Notes on a nanobody against a Pandoraea type III secretion chaperone

The surface covered by the binder combined a helical stretch of the target with neighbouring strands and short loops. It offered leucine and phenylalanine side chains, with polar and acidic groups around them. The target was a type III secretion system chaperone from Pandoraea, possibly a single domain of it, and the binder was a 117-residue nanobody. All structures and binding outcomes here were predicted, and none was measured.

Target sequence: MNYTYVQEIVAACCRHASPQHLFSDDNVAELPVDDGSTLAFEITDDALLVMRIFANSQSDGAELLALLEIANASHGWYLGISPGFSDHDQRPMLFVRLDDSEIDFASVQCAIDTLNEAYRRWQHRVAMRDANSSDI

Starting nanobody: QVQLQESGGGLVQAGGSLRLSCKASGISLSLLLMTWYRQAPGKERELVALITNNGQTATVDSVKGRFTISRDNVQNTVYLEMNNLKPEDTAVYYCNALYFYYPLNYWGQGTQVTVSS

In silico complex, binder last:
Amino acid sequence: MNYTYVQEIVAACCRHASPQHLFSDDNVAELPVDDGSTLAFEITDDALLVMRIFANSQSDGAELLALLEIANASHGWYLGISPGFSDHDQRPMLFVRLDDSEIDFASVQCAIDTLNEAYRRWQHRVAMRDANSSDI
Amino acid sequence: QVQLQESGGGLVQAGGSLRLSCKASGISLSLLLMTWYRQAPGKERELVALITNNGQTATVDSVKGRFTISRDNVQNTVYLEMNNLKPEDTAVYYCNALYFYYPLNYWGQGTQVTVSS
């Protein structure tokens, strides 16, 4: 893994001027998104994890159900998405794993865009569920 | 080392009941989000129900009121109680475990449920 190269790619995809300020000493970067979620990156010895970490701590089984449904449906997409939980605060997340050989500007940008679309779909499903529950 | 084994499938007449079991070994249920999926021939795999490590449950609308997910921490087993079964419920049922502290998940081998009219 070329950590400096990957940090520079991620910084470019995020329009961030300084890779050094973006990444921690543990090769983790976290960028808050205006919708309350977090876009996060972790560089390991053999992969880049691109993560969309959800804003709320999940105690609502229905919101988790929607998240899992989107992850399951993504198997038919160009770039499949995995569900998970953040290590520090166990917030639900969706993520893409890019192997060392796959990492370039195009692949990182594709992962970010795919996670953004998935989060939009989750927001829509949760909003539709809440509207239907209000009618009942 | 984590292993999931489904059981309790079989042939049942419409209106009947079955209870599926998913026994986990190699890890405690307290560290897992447990989920049932199903896949009918020629169809996409779909989510059925989930239970969290703290006992919260959710079910999809198509089975709401008919299927109940539960767990037994002593036996390290999750159950899917299926009542008022319909031919549309015919599928292979899969147990899935998602590890709360890592982006890892595990799948069972599946158990066949067949509902005759």
């Amino acid at each position: 893994m070329n950590y400096t190269y990957v940090q520079e790619i991620v910084a470019a995809c995020c329009r961030h001027a300084s890779p050094q300020h973006l990444f921690s000493d543990d090769n983790v970067a976290e960028l808050p998104v205006d919708d309350g979620s977090t876009l996060a990156f972790e560089i390991t010895d053999d992969a880049l994890l691109v993560m969309r970490i959800f804003a709320n701590s999940q105690s609502d089984g229905a919101e988790l159900l929607a998240l899992l449904e989107i992850a399951n449906a993504s198997h038919g997409w160009y770039l499949g998405i995995s569900p998970g939980f953040s290590d520090h605060d166990q917030r639900p997340m969706l993520f893409v794993r890019l192997d060392d050989s796959e990492i370039d500007f195009a692949s990182v940008q594709c992962a970010i865009d795919t996670l953004n679309e998935a989060y939009r779909r989750w927001q829509h499903r949760v909003a539709m569920r809440d509207a239907n529950s209000s009618d009942i | 080392q984590v292993q999931l084994q489904e059981s309790g499938g079989g042939l049942v007449q419409a209106g009947g009941s079955l209870r599926l079991s998913c026994k986990a070994s190699g890890i405690s249920l307290s560290l897992l989000l447990m989920t049932w999926y199903r896949q009918a021939p020629g169809k996409e795999r779909e989510l059925v129900a989930l239970i969290t490590n703290n006992g919260q449950t959710a079910t999809v609308d198509s089975v709401k009121g008919r299927f109940t997910i539960s767990r037994d921490n002593v036996q390290n087993t999750v159950y899917l109680e299926m009542n008022n079964l319909k031919p549309e419920d015919t599928a292979v049922y899969y147990c899935n475990a998602l590890y709360f502290y890592y982006p890892l998940n595990y799948w069972g081998q599946g158990t066949q449920v067949t509902v005759s009219s």

Numbering ran sequentially along each chain, without an antibody scheme. In the starting model, the nanobody's framework residues Y37, R45, L47 and V60 and its CDR2 residues L50, Q56 and A58 faced the target's helical stretch, from G61 to H75. Binder L33 in CDR1, with L98, F100 and P103 in CDR3, covered the target's strands at P83, F85 and F95. Each round made replacements in the current lead, initially the starting nanobody, and was compared with it.

Round 1 tried L50E + L98I. Binder L50 had rested against target L64, L65 and L68, and binder L98 against target P83 and F85. Given this pair, the nanobody was predicted to bind far worse, and it was set aside. No reliable binding arrangement emerged. A carboxylate among leucines seemed a likely cost, although the two replacements could not be separated.

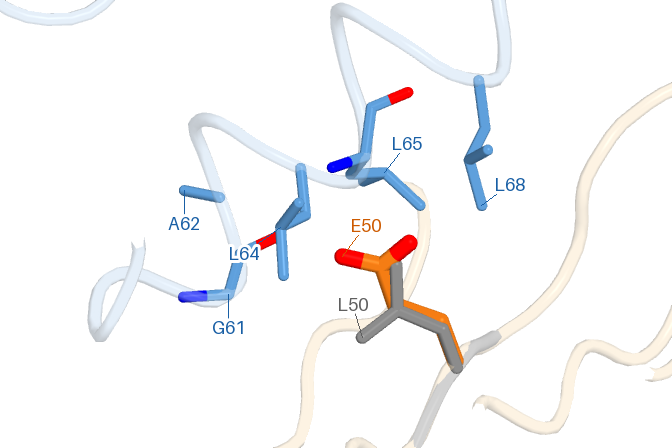
L50E overlaid on the earlier pose near target L64, L65 and L68, with the old side chain gray, the new one orange and target residues blue. Each close-up shows one of several predicted models, with close polar atoms joined by dashes; the description keeps to bonds found in a majority of the models.

Round 2 combined L50K + F100M. Binder L50 had met the same target leucines, while binder F100 had leaned on target F85. The computed outcome, relative to the current lead, was a large loss. The complex again could not be modelled with confidence. Either the new charge or the missing aromatic ring might have been responsible.

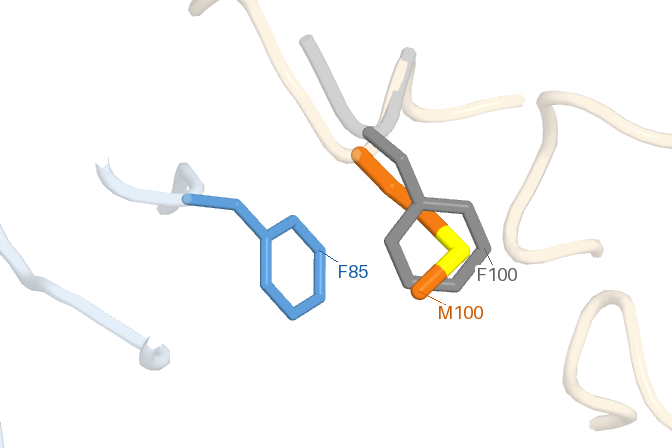
F100M overlaid on the earlier pose beside target F85.

Round 3 took L50K alone, replacing the leucine that lay on target L64, L65 and L68. Here the replacement lowered predicted binding sharply, leaving no dependable pose. Lysine was thus sufficient for a loss like that of round 2, which left the effect of F100M unknown. Burying its charge against a hydrophobic patch probably cost hydration with nothing gained in return.

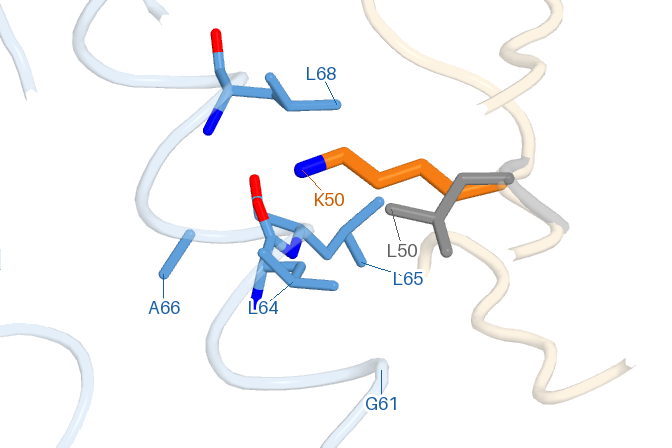
L50K overlaid on the earlier pose near target L64, L65 and L68.

Round 4 introduced L33P, where the binder's leucine had contacted target F85. With this replacement, the complex was expected to be less stable, and the current lead stayed. Proline still reached F85, but the nanobody shifted. Binder Y37 and R45 lost their hold on target N72, while binder L47 gained a backbone hydrogen bond to N72 and contact with target P83, and binder L50 reached F85. Proline's short ring and constrained backbone may have forced this less favorable seating.

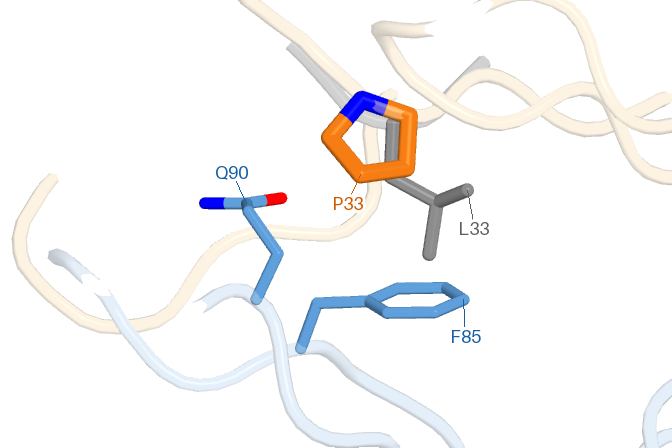
L33P near target F85 and Q90, with the old binder overlaid on the new pose.

Round 5 tested Y101G in CDR3, where the tyrosine had only grazed target D87 and Q90. Given glycine, the nanobody was predicted to bind better, and this variant became the current lead. G101 lay in light contact with target F85, S86, D87 and Q90. Such faint contacts did not explain the gain, though removing a bulky ring and freeing the backbone might have let the loop settle more comfortably.

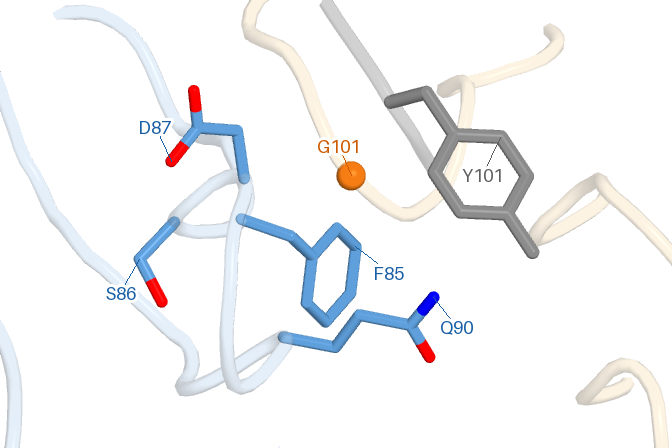
Y101G beside target F85, S86, D87 and Q90.

Round 6 made L50D. In the current lead, binder L50 lay against target L64 and L65. The predicted outcome was a large loss, and the replacement was dropped. No trustworthy complex was obtained. Since aspartate and lysine had each done this alone, the trouble appeared to be charge of either sign in place of a hydrophobic contact.

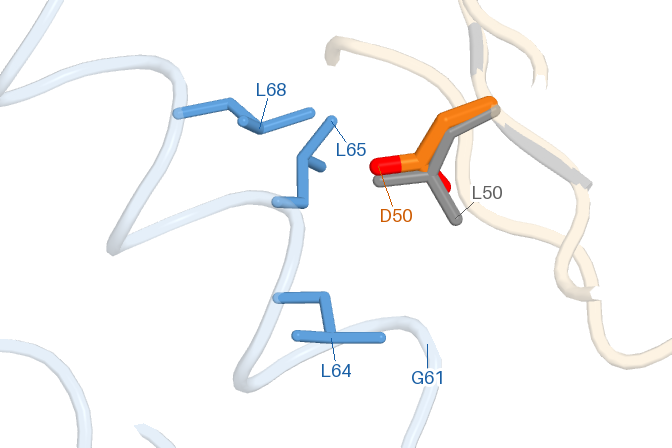
L50D overlaid on the earlier pose near target L64, L65 and L68.

Round 7 examined T52N in CDR2, where threonine had just brushed target L64. Here the replacement kept predicted binding about steady, and it was not adopted. Asparagine skimmed target S59 and L64. Exchanging small polar side chains at the rim of the interface probably altered little that mattered.

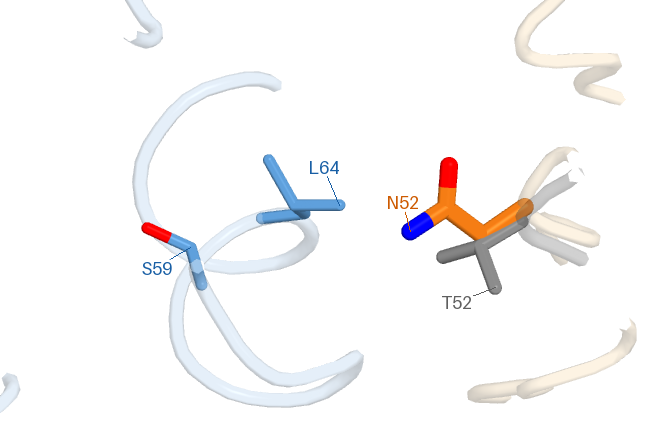
T52N beside target S59 and L64.

Round 8 paired L33F + T35Q. Binder L33 had sat against target F85, and binder T35 against target L68. With both replacements, the modelled complex was less stable, so neither was kept. F33 contacted target L64 as well as F85, and Q35 stayed on L68. Binder L50 also reached L68, but binder V60 lost target L65. The larger side chains may have disturbed the fit along the helix, though neither could be blamed individually.

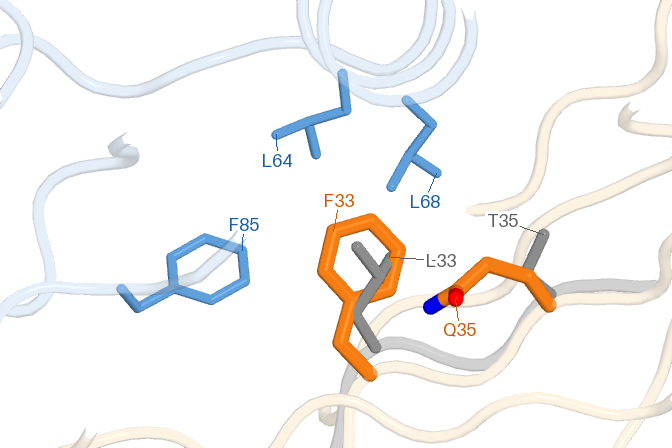
L33F and T35Q near target L64, L68 and F85.

Round 9 tried A58Y + Y102H. Binder A58 had nestled against target G61 and L65, while binder Y102 had only glanced off target F85 and D87. Given the pair, the nanobody was expected to bind far worse, and the current lead stood. Y58 met target D60 and G61 but no longer L65, and H102 made no persistent contact. A ring might have been too large for the alanine's space, although the histidine could also have contributed.

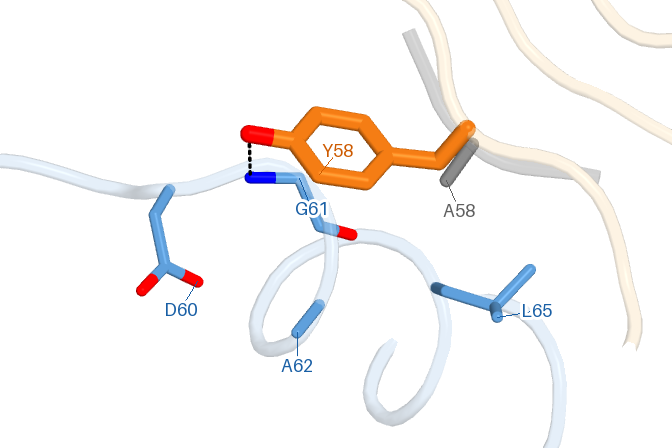
A58Y near target D60, G61, A62 and L65.

Round 10 combined T59Y + F100Y. Binder T59 had been in marginal contact with target L65, and binder F100 had rested on target F85. The computed outcome was a gain, and both replacements joined Y101G in the current lead. Y59 still only brushed L65, and Y100 remained on F85. Tyrosine preserved the aromatic contact at 100 while adding a hydroxyl, but the contacts revealed neither why the prediction improved nor which replacement was responsible.

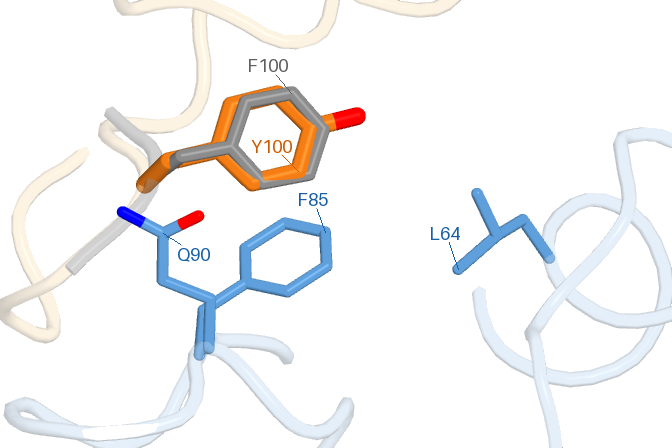
F100Y near target L64, F85 and Q90.

Round 11 applied T52N + L98I. Binder T52 had grazed target L64, and binder L98 had covered target P83, G84 and F85. Here the pair lowered predicted binding and was discarded. I98 kept the same partners, while N52 had no lasting contact. Hydrogen bonds appeared from binder Y102 to target E42 and from binder N105 to the backbone of target P83. However, binder Q56 lost its contact with target D60 and its hydrogen bond to the backbone of target G61. Because T52N had been neutral in an earlier lead, suspicion fell on isoleucine's branching near the backbone, without proof.

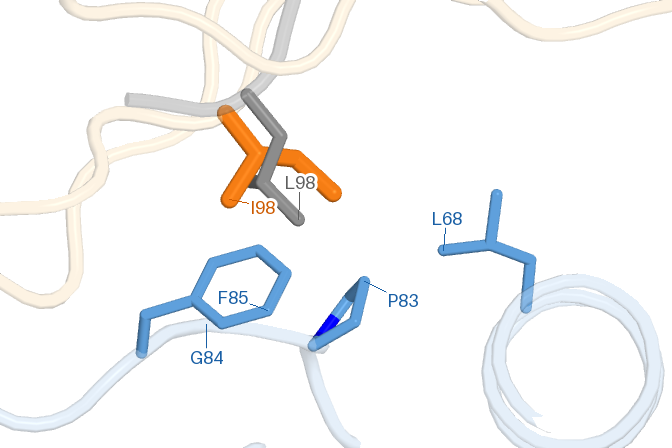
L98I near target L68, P83, G84 and F85.

Round 12 tested A58W alone, at the alanine facing target G61 and L65. With tryptophan, the complex was predicted to be far less stable, and the replacement was rejected. W58 touched G61 but lost L65. Binder Q56 let go of target D60 and G61, and binder L47 lost target N72. As with tyrosine earlier, a large ring probably could not fit where the helix came so close, and so pushed neighbouring contacts apart.

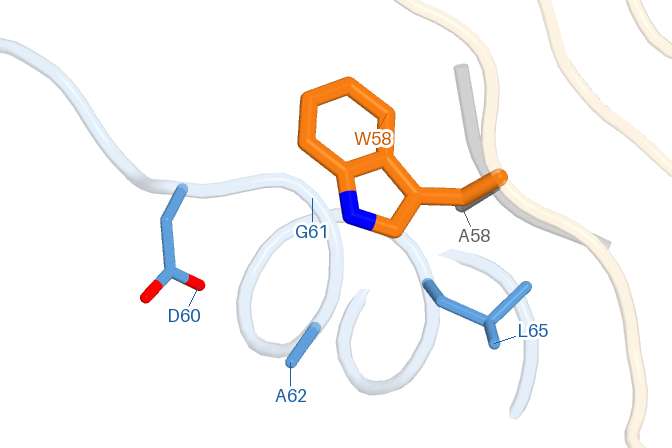
A58W near target D60, G61, A62 and L65.

Round 13 paired A58G + L98I. Binder A58 had lain against target G61 and L65, and binder L98 against target P83, G84 and F85. Given these replacements, the nanobody was predicted to bind worse, leaving the current lead in place. G58 only skimmed its partners, and I98 lost F85. Binder L50 gained target L68, but binder L47 lost target N72 and binder Q56 lost target D60. Alanine's methyl group may have filled a small space that glycine left empty, though L98I could equally have caused the decline.

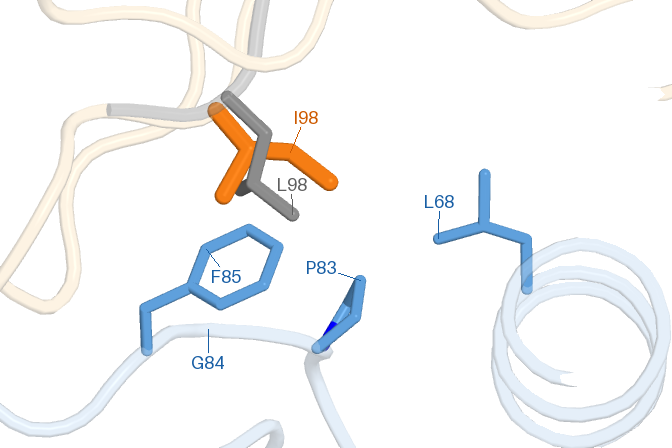
L98I near target L68, P83, G84 and F85.

Round 14 made T35A + L50W. Binder T35 had contacted target L68, and binder L50 target L64 and L65. The expected outcome against the current lead was a large loss, and neither was retained. The nanobody could not be placed reliably on the target. Tryptophan's bulk suggested that size might matter at 50 as well as charge, but trimming T35 was also a possible cause.

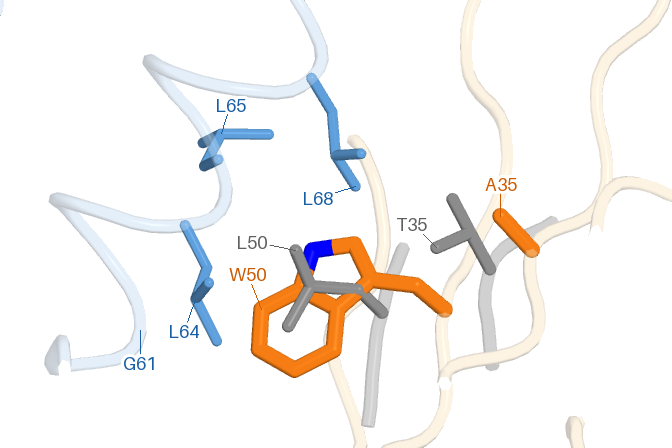
L50W and T35A overlaid on the earlier pose near target L64, L65 and L68.

Round 15 tried L33M + Y100I. Binder L33 had bridged target L64 and F85, and binder Y100 had leaned on F85. Here the replacements lowered computed binding and were not carried forward. M33 kept F85 but exchanged L64 for target L68, while I100 contacted F85 and target Q90. Both side chains were hydrophobic, so the loss may have reflected shape, whether leucine's fit or the flat ring at 100.

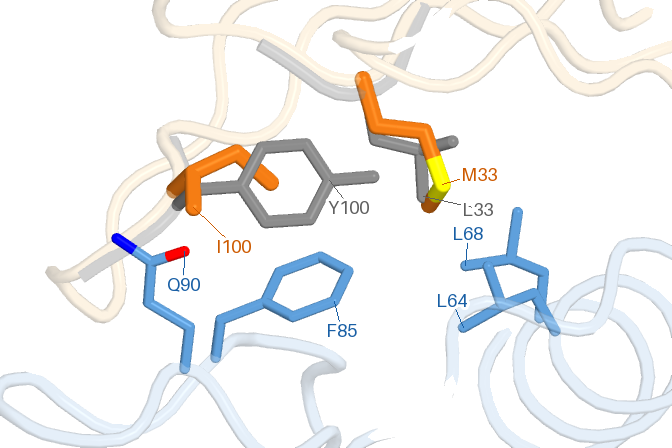
L33M and Y100I near target L64, L68, F85 and Q90.

Round 16 introduced L33D + Y100N, again replacing the binder's leucine on target L64 and F85 and its tyrosine on F85. With this pair, the complex was predicted to be far less stable, and the current lead remained. No credible pose was found. Surrounding F85 with a charge and a small amide probably removed its hydrophobic cover, although each replacement's share was unknown.

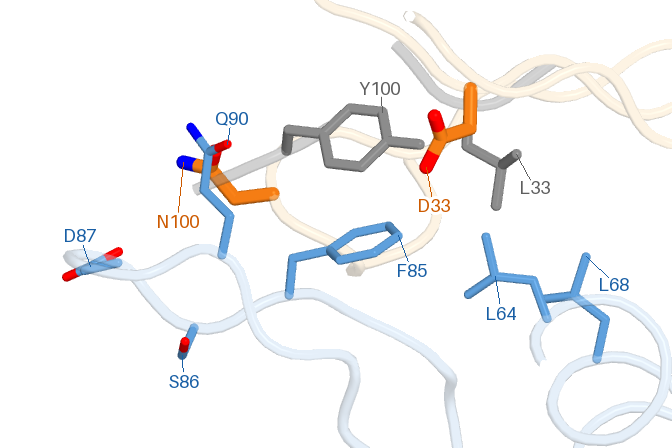
Y100N and L33D overlaid on the earlier pose near target L64, F85 and Q90.

The best design overall came from round 10 and carried T59Y + F100Y + Y101G. It was predicted to bind far better than the starting nanobody, with moderate confidence in the modelled interface.

Final nanobody: QVQLQESGGGLVQAGGSLRLSCKASGISLSLLLMTWYRQAPGKERELVALITNNGQTAYVDSVKGRFTISRDNVQNTVYLEMNNLKPEDTAVYYCNALYYGYPLNYWGQGTQVTVSS

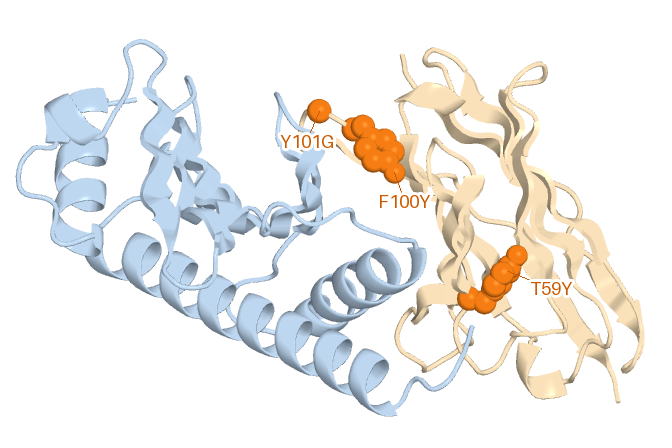
The final complex, with the target pale blue, the binder pale orange and side chains that differ from the start as orange spheres.

The predictions favored close-fitting, largely nonpolar cover over two neighbouring patches of the target. On the helix, L64, L65 and L68 were covered by binder L33, T35, L47, L50 and V60. Leucine was preferred at 50, where every alternative tried came with the loss of a reliable pose, and alanine at 58, against target G61 and L65. On the strands, target F85 was enclosed by leucines at binder 33 and 98 and an aromatic ring at 100, although the evidence for the latter two came only from paired replacements. Binder P103 extended the cover to target M93 and F95.

Hydrogen bonds flanked this core, from binder R45 to target N72 and from binder Q56 to the backbone of target G61, and several variants with weaker predicted binding lost one or the other. The gains came from glycine at binder 101 and from the tyrosines at 59 and 100 taken together. The predictions argued most clearly against charge at 50, a large ring at 58 and proline at 33, and more tentatively against isoleucine at 98 and charged or small polar side chains around target F85.